# Nanobody swaps against ribosomal protein bL17

The target was the bacterial large ribosomal subunit protein bL17: MRHKNGYRKLGRTSSHRAALLKNLTIAIVKNGKIETTLEKAKELRSYVEKLITRARKGDFNAHKFVFAALQDKEATNMLVNEVAPKFATKNGGYTRIIKTRTRRGDAAEMAYIELINE

The starting nanobody, numbered sequentially along its chain, was: EVQLLESGGGEVQPGGSLRLSCAASGFTFSNYFMSWYRQAPGKQREWVSTISSSGSTKYAESVKGRFTISRDNAKNTLYLQMSSLRAEDTAVYYCAKGVWFGGGGSIEDYSYWGQGTLVTVKP

The two are predicted to dock like this:
Amino acid sequence: MRHKNGYRKLGRTSSHRAALLKNLTIAIVKNGKIETTLEKAKELRSYVEKLITRARKGDFNAHKFVFAALQDKEATNMLVNEVAPKFATKNGGYTRIIKTRTRRGDAAEMAYIELINE
Amino acid sequence: EVQLLESGGGEVQPGGSLRLSCAASGFTFSNYFMSWYRQAPGKQREWVSTISSSGSTKYAESVKGRFTISRDNAKNTLYLQMSSLRAEDTAVYYCAKGVWFGGGGSIEDYSYWGQGTLVTVKP
């Protein structure tokens, strides 16, 4: 079973990716938009929109859910009290992705992901 | 531009009552969870009560049954009705925009905190 330990190291990569999504979500909540790779922006869209959908309920369980995900007091208050109420009547479609450029060096496709202002 | 202005503090006898008010401006009050915190001399700021944007309430165990948090969204005002006051309730009481788990945040961030109102329960 020579690859068992290798596959378990891939699980550590998964934990690192969860921390990355958390940090990028905090950034978009605080700044309204961020630039990242197109692939990260697509993942971030699903993650952020799930949090917004849950936060729209405006109850203590929604607040706890968002705080457990972000572990950032300010970002949690902003998402629950400022961001989510803007979308009270929508089901999804809270963000938009705009391709920007190809990054020099590694040729990564870059994009903005931003919260939609109405 | 955010302002939170507490009032209603004062001196009271044990067993007495006070009603604190917090006038809020510079944000959409009805969207926010609003909280009361307090800080006794020489102690860390502690959570007292929170009211959600939907009107649900939670209380610290030390004040449950004696304190009532409420809000009037038409007046942008948060309230704390305090009854059966005890000497250990003596503190500066702070209105807070949002929920700050674990208490203790910086009081210099006036975007989230009022300046406080003193409640003194005589021995």
């Amino acid at each position: 079973m020579r690859h068992k330990n290798g596959y378990r190291k891939l699980g550590r990569t998964s934990s690192h990716r969860a921390a990355l999504l958390k940090n990028l979500t905090i950034a978009i909540v605080k700044n309204g938009k961020i630039e990242t790779t197109l692939e990260k922006a697509k993942e971030l869209r699903s993650y952020v929109e799930k949090l917004i959908t849950r936060a729209r309920k405006g109850d203590f369980n929604a607040h706890k859910f968002v705080f457990a995900a972000l572990q950032d007091k300010e970002a949690t208050n902003m998402l629950v009290n400022e961001v989510a109420p803007k979308f009270a009547t929508k089901n999804g479609g809270y963000t938009r992705i705009i391709k920007t450029r190809t990054r020099r060096g590694d040729a990564a496709e870059m994009a903005y992901i931003e919260l939609i202002n109405e | 531009e955010v302002q939170l202005l507490e009032s209603g503090g004062g001196e009271v006898q044990p067993g007495g009552s006070l009603r604190l008010s917090c006038a809020a401006s510079g944000f959409t009050f009805s969207n926010y969870f609003m909280s009361w915190y307090r800080q006794a001399p020489g102690k860390q700021r502690e959570w007292v009560s929170t009211i959600s944007s939907s009107g649900s309430t939670k209380y610290a165990e030390s004040v449950k049954g004696r304190f009532t948090i409420s809000r009037d969204n038409a007046k942008n005002t948060l309230y704390l009705q305090m009854s059966s006051l005890r000497a250990e309730d003596t503190a500066v009481y702070y209105c807070a925009k949002g929920v700050w788990f674990g208490g203790g945040g910086s009081i210099e961030d006036y975007s989230y905190w009022g300046q406080g109102t003193l409640v003194t329960v005589k021995p």

All structures and binding changes were computed from modelled interfaces, not measured.

1. Y32N+I51W, in CDR1 and CDR2, ranked far lower than the starting design, which remained the parent sequence. Binder Y32 had rested against target N81, while binder I51 only grazed target F60. The mutant could not be placed reliably on the target, so its contacts were unknown. Losing the tyrosine ring may have cost packing, or the bulky tryptophan may have disturbed CDR2.

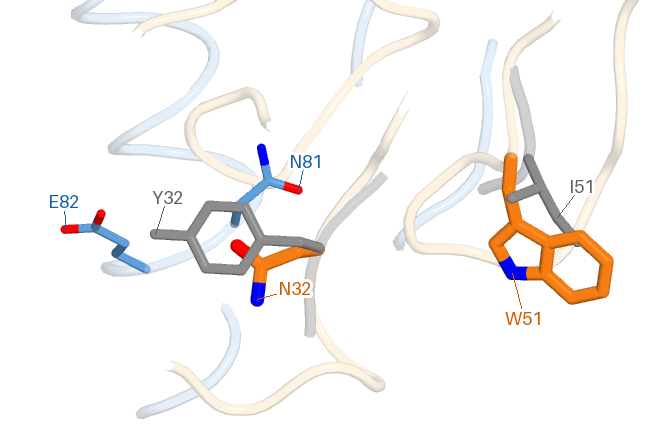
Y32N+I51W overlaid on the parent pose near target N81 and E82, with old side chains gray, new ones orange and target residues blue. Here and below, any dashes link polar atoms that lie close in one sampled model; only those that persist from model to model count as bonds in the text.

2. Y32N+S56L+F101V, one swap in each CDR, was predicted to bind more weakly. In the parent sequence, Y32, S56 and F101 lay against target N81, F60 and H63, respectively. No dependable binding mode emerged for the mutant. Trading two aromatic rings for smaller side chains plausibly left less surface to pack with, although the leucine could also have contributed.

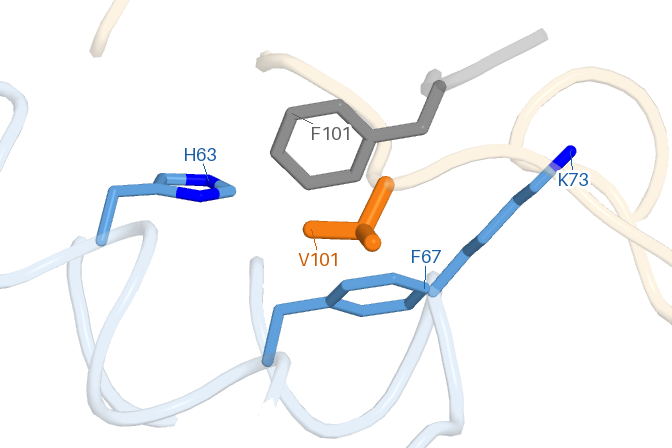
F101V superimposed on the parent pose, with target H63, F67 and K73.

3. N31S+K58L, in CDR1 and CDR2, left the ranking essentially unchanged and was not carried forward. Binder S31 kept the asparagine's contact with target P85 and added a hydrogen bond to the backbone of target N81. Binder L58 leaned on target F60 as the lysine had, suggesting that either hydrocarbon chain could cover the ring. The extra hydrogen bond brought no evident net gain in this pairing.

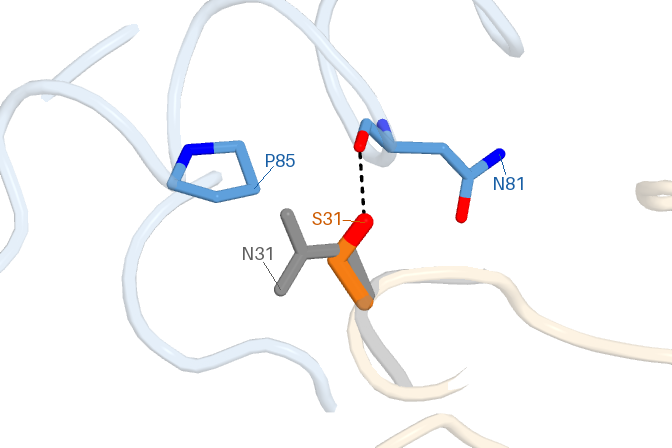
N31S beside target N81 and P85.

4. The predicted effect of T57L+F101I, in CDR2 and CDR3, was neutral, and the parent sequence stayed. Binder position 57 only brushed target F60 with either side chain, and isoleucine at 101 preserved the packing against target H63. A sizeable aliphatic group therefore seemed able to stand in for the ring at 101.

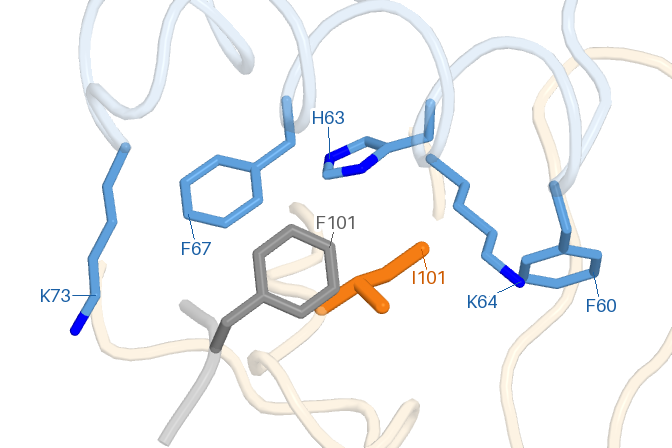
F101I among target F60, H63, K64, F67 and K73.

5. S53D+F101W, in CDR2 and CDR3, had a strongly negative predicted effect. Binder S53 had formed a hydrogen bond to the backbone of target G58, and binder F101 had met target H63. The mutant's placement was uncertain. Aspartate adds a charge and cannot donate a hydrogen bond as a hydroxyl can, so it may have suited that backbone poorly. Tryptophan may also have been too large.

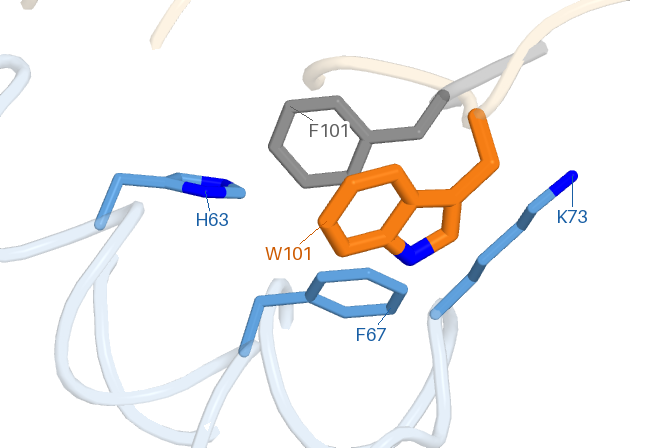
F101W laid over the parent pose, with target H63, F67 and K73.

6. With S56R+T57N, both in CDR2, the nanobody ranked much lower. Binder S56 had sat against target F60, with binder T57 at the fringe of the same ring. The model gave no trustworthy pose for the mutant. One possible explanation was that a long, charged arginine fitted badly where a small serine had approached a hydrophobic side chain.

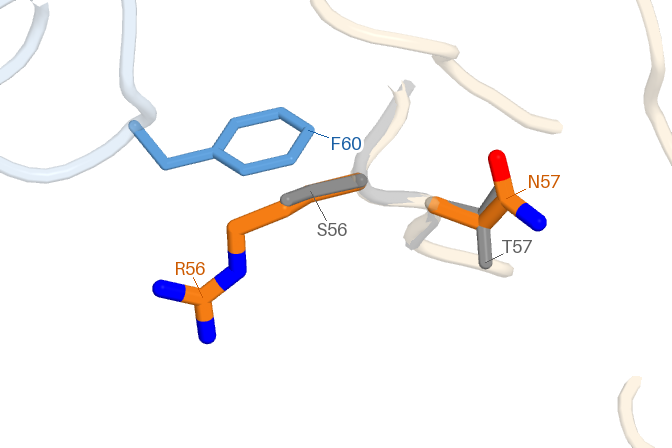
S56R+T57N overlaid on the parent pose beside target F60.

7. N31S+G98Y, in CDR1 and CDR3, ranked higher and became the parent sequence. Binder S31 again bonded to the backbone of target N81 while staying against P85. Binder G98 had hardly reached target N81, whereas the tyrosine packed against target N77 and formed a hydrogen bond to E82. Fuller engagement of this helical surface probably helped. The neutral result of mutant 3 pointed toward G98Y, but neither swap was tested alone.

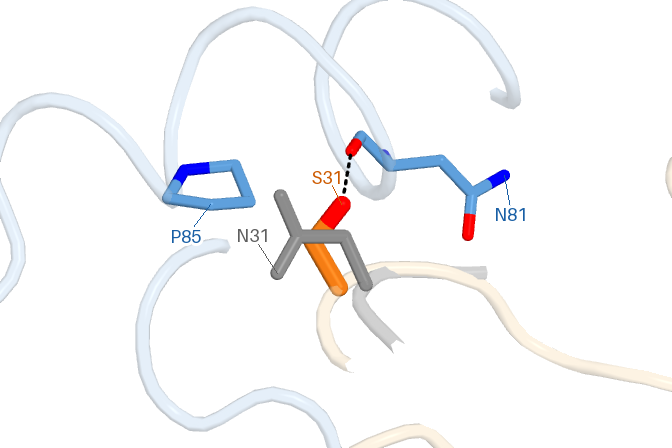
N31S with target N81 and P85.

8. K58L+Y98I+Y110D, spanning CDR2 and CDR3, was predicted to bind more tightly, and all three swaps were carried forward. Leucine kept the packing on target F60 and removed a positive charge close to target K64, which may have eased repulsion. Binder I98 made no consistent target contact, giving up those of the tyrosine. Binder D110 only skimmed target K73 and N77, where Y110 had packed against target K73 and E74.

   Other contacts shifted too. Binder S54 met target G58, and binder V99 gained a backbone hydrogen bond to target H63 and packing on N77. Binder F33 lost its contact with target V80 and its backbone bond to N81, and binder F101 left target H63. The gain could not be assigned to any one swap.

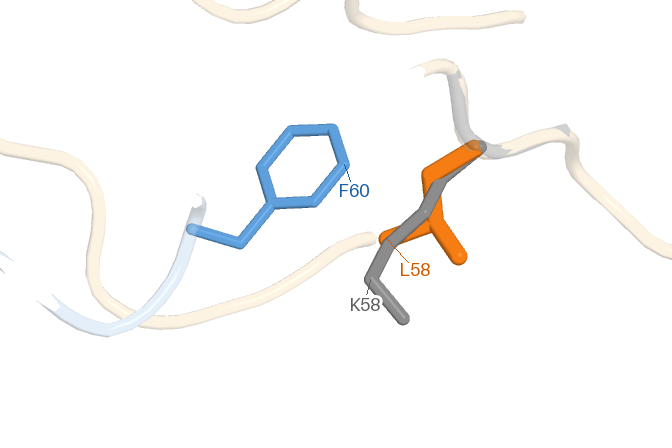
K58L beside target F60, with the previous binder laid onto the new pose.

9. F33I+D110T, in CDR1 and CDR3, ranked far below the parent sequence. Binder F33 had spanned target G58, D59 and F60 in a loop and H63 in the adjoining helix, but isoleucine reached only F60. Binder position 110 lost its marginal contacts, while binder S52 gained one with target D59. Loss of the broad aromatic face seemed the likelier cause, though the swaps were not separated.

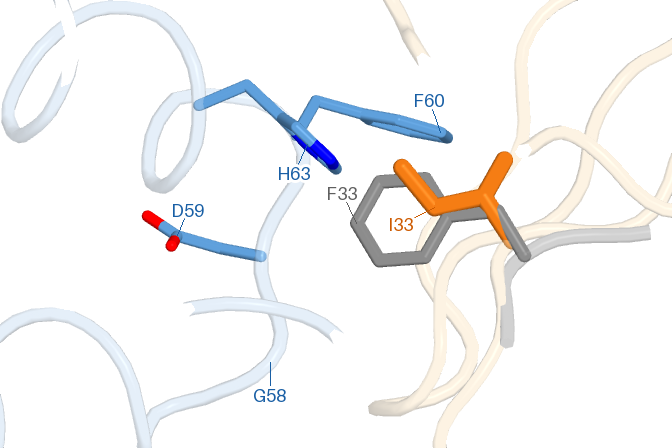
F33I with target G58, D59, F60 and H63.

10. For S52A+W100Y, in CDR2 and CDR3, the predicted effect was positive, and this mutant became the parent sequence. Binder A52 stayed against target F60 but lacked the serine's hydrogen bond to the backbone of target G58. Binder Y100 touched the same target residues as the tryptophan: H63, F67, K73, T76 and N77. These contacts did not explain the gain. A methyl group may have suited F60 better, or the smaller ring may have settled more easily against the helices.

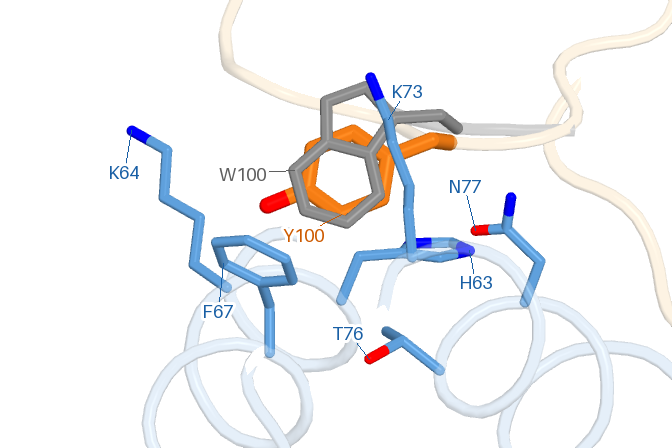
W100Y among target H63, K64, F67, K73, T76 and N77.

11. T57I+G103T, in CDR2 and CDR3, was predicted to bind far more weakly. Binder position 57 still only grazed target F60, and T103 had no stable contact in place of the glycine's faint one with target K64. Such small differences did not account for the drop. Glycine may have allowed a CDR3 backbone shape that the branched threonine could not adopt.

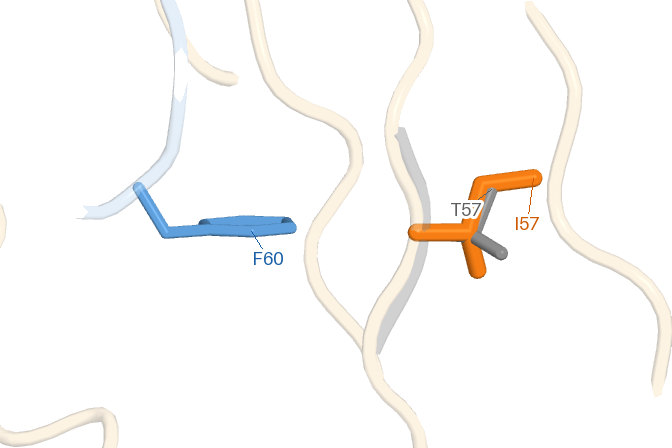
T57I next to target F60.

12. A52Y+S54Y, both in CDR2, ranked much lower. Binder A52 had touched target F60, while binder S54 nestled against target G58 and bonded to its backbone through both main chain and hydroxyl. No reliable complex was predicted for the mutant. Such a close approach between loops probably left too little room for two tyrosines.

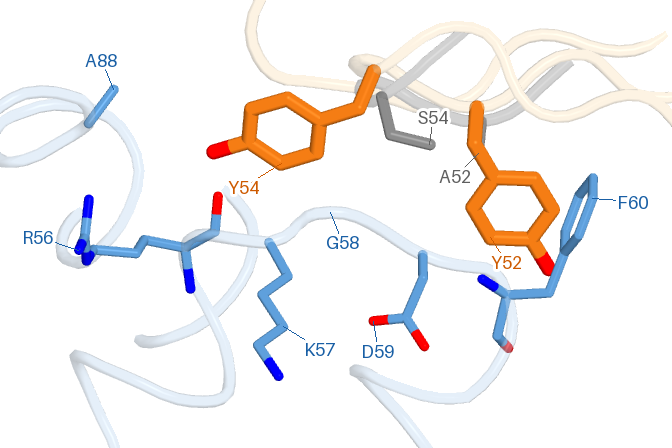
A52Y+S54Y superimposed on the parent pose, with target R56, K57, G58, D59, F60 and A88.

13. The CDR1 pair Y32R+F33T had a large negative predicted effect. Binder Y32 had packed against target N81 and E82, with a hydrogen bond to the latter, and binder F33 had covered target G58, D59, F60 and H63. Arginine could in principle pair with E82, but the pose was too uncertain to show this. Removing both rings likely stripped away much of CDR1's packing surface.

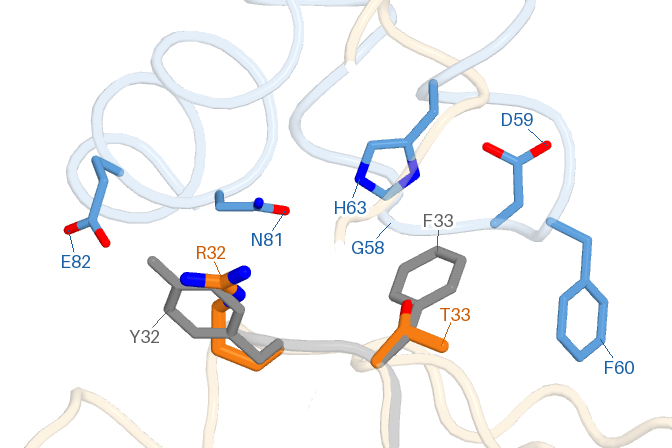
Y32R+F33T laid over the parent pose, with target G58, D59, F60, H63, N81 and E82.

14. Much weaker binding was predicted for A52V+S53E in CDR2. Binder A52 had lain against target F60, and binder S53 had bonded to the backbone of target G58. The mutant's contacts could not be established. As in mutant 5, an acid replaced the hydroxyl at 53, consistent with a poor match to that backbone, although valine might also have crowded F60.

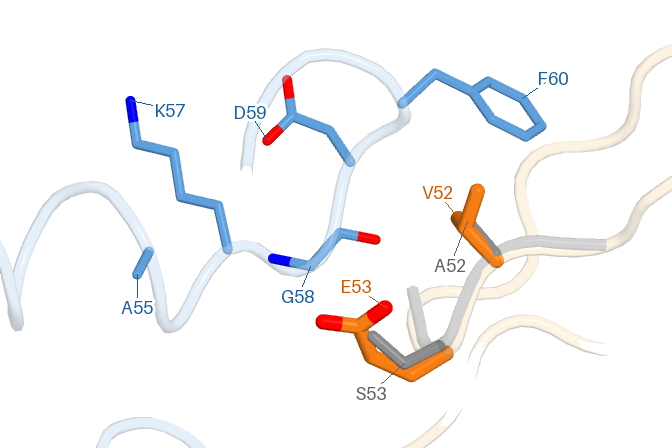
A52V+S53E overlaid on the parent pose, with target A55, K57, G58, D59 and F60.

15. S31L+F33Q, both in CDR1, ranked far lower. Binder S31 had bonded to the backbone of target N81 and touched P85, and binder F33 had bridged the target's G58–F60 loop and H63. The mutant had no convincing pose. Leucine lacks a hydroxyl and glutamine lacks a broad hydrophobic face, so either swap could have been responsible.

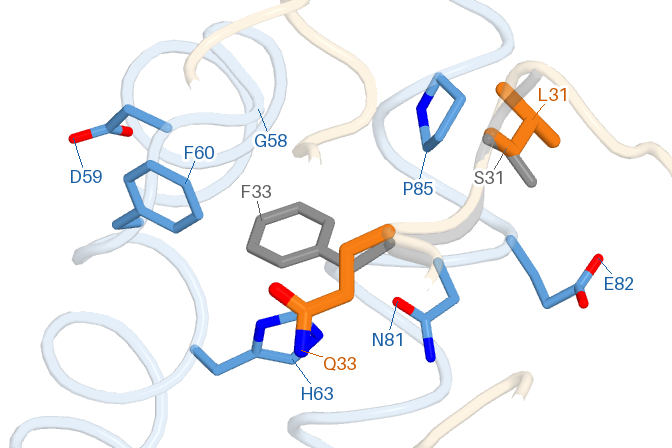
S31L+F33Q on the parent pose, with target G58, D59, F60, H63, N81, E82 and P85.

16. The predicted effect of T50I+L58Y+F101Q, across CDR2 and CDR3, was strongly negative. In the parent sequence, all three positions had packed around target F60. The mutant could not be positioned with confidence. Larger side chains at 50 and 58 may have crowded the ring, while glutamine at 101 would have made its surroundings more polar.

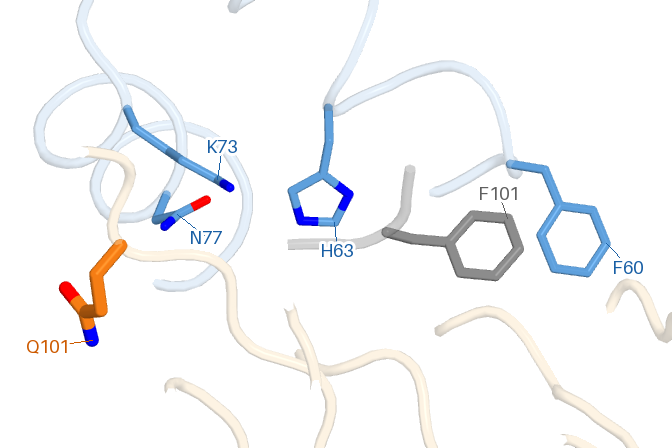
F101Q superimposed on the parent pose, with target F60, H63, K73 and N77.

The best design overall was mutant 10, which differed from the start by N31S+S52A+K58L+G98I+W100Y+Y110D. It ranked far higher than the starting design, and its interface was predicted with confidence.

Its sequence was: EVQLLESGGGEVQPGGSLRLSCAASGFTFSSYFMSWYRQAPGKQREWVSTIASSGSTLYAESVKGRFTISRDNAKNTLYLQMSSLRAEDTAVYYCAKIVYFGGGGSIEDDSYWGQGTLVTVKP

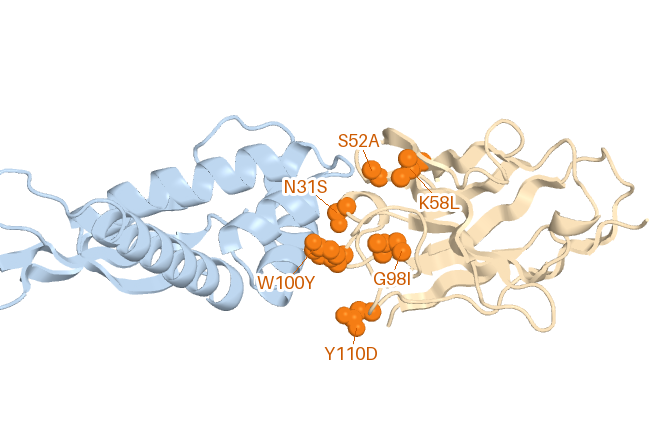
The whole final complex, with the target pale blue, the binder pale orange and side chains that differ from the start as orange spheres.

The predictions favored a binder that enclosed target F60, using compact side chains at binder T50, A52 and S56 and hydrophobic ones at F33, L58 and F101. Phenylalanine at 33 also covered target G58, D59 and H63, and every mutant that replaced it ranked far lower. Isoleucine appeared tolerable at 101 in the starting background. Next to this pocket, binder S53 and S54 supplied small hydroxyl groups for the backbone of target G58.

On the target's helices, the favored design placed an aromatic side chain, binder Y100, against H63, F67, K73, T76 and N77. Binder S31 offered a hydroxyl to the backbone of target N81, and binder Y32 combined ring packing with a hydrogen bond to target E82. The CDR3 backbone also took part, bonding from V99 to target H63 and N81 and from G102 to target K64. Binder positions 98 and 110 needed no firm target contact.

The predictions disfavored mutants that removed the rings at binder 32 or 33, put an acid at 53, added bulk at 50, 52, 54 or 56, or replaced G103. A positive charge at binder 58, near target K64, may also be worth avoiding. Because every mutant combined swaps, these preferences for single positions remained inferences.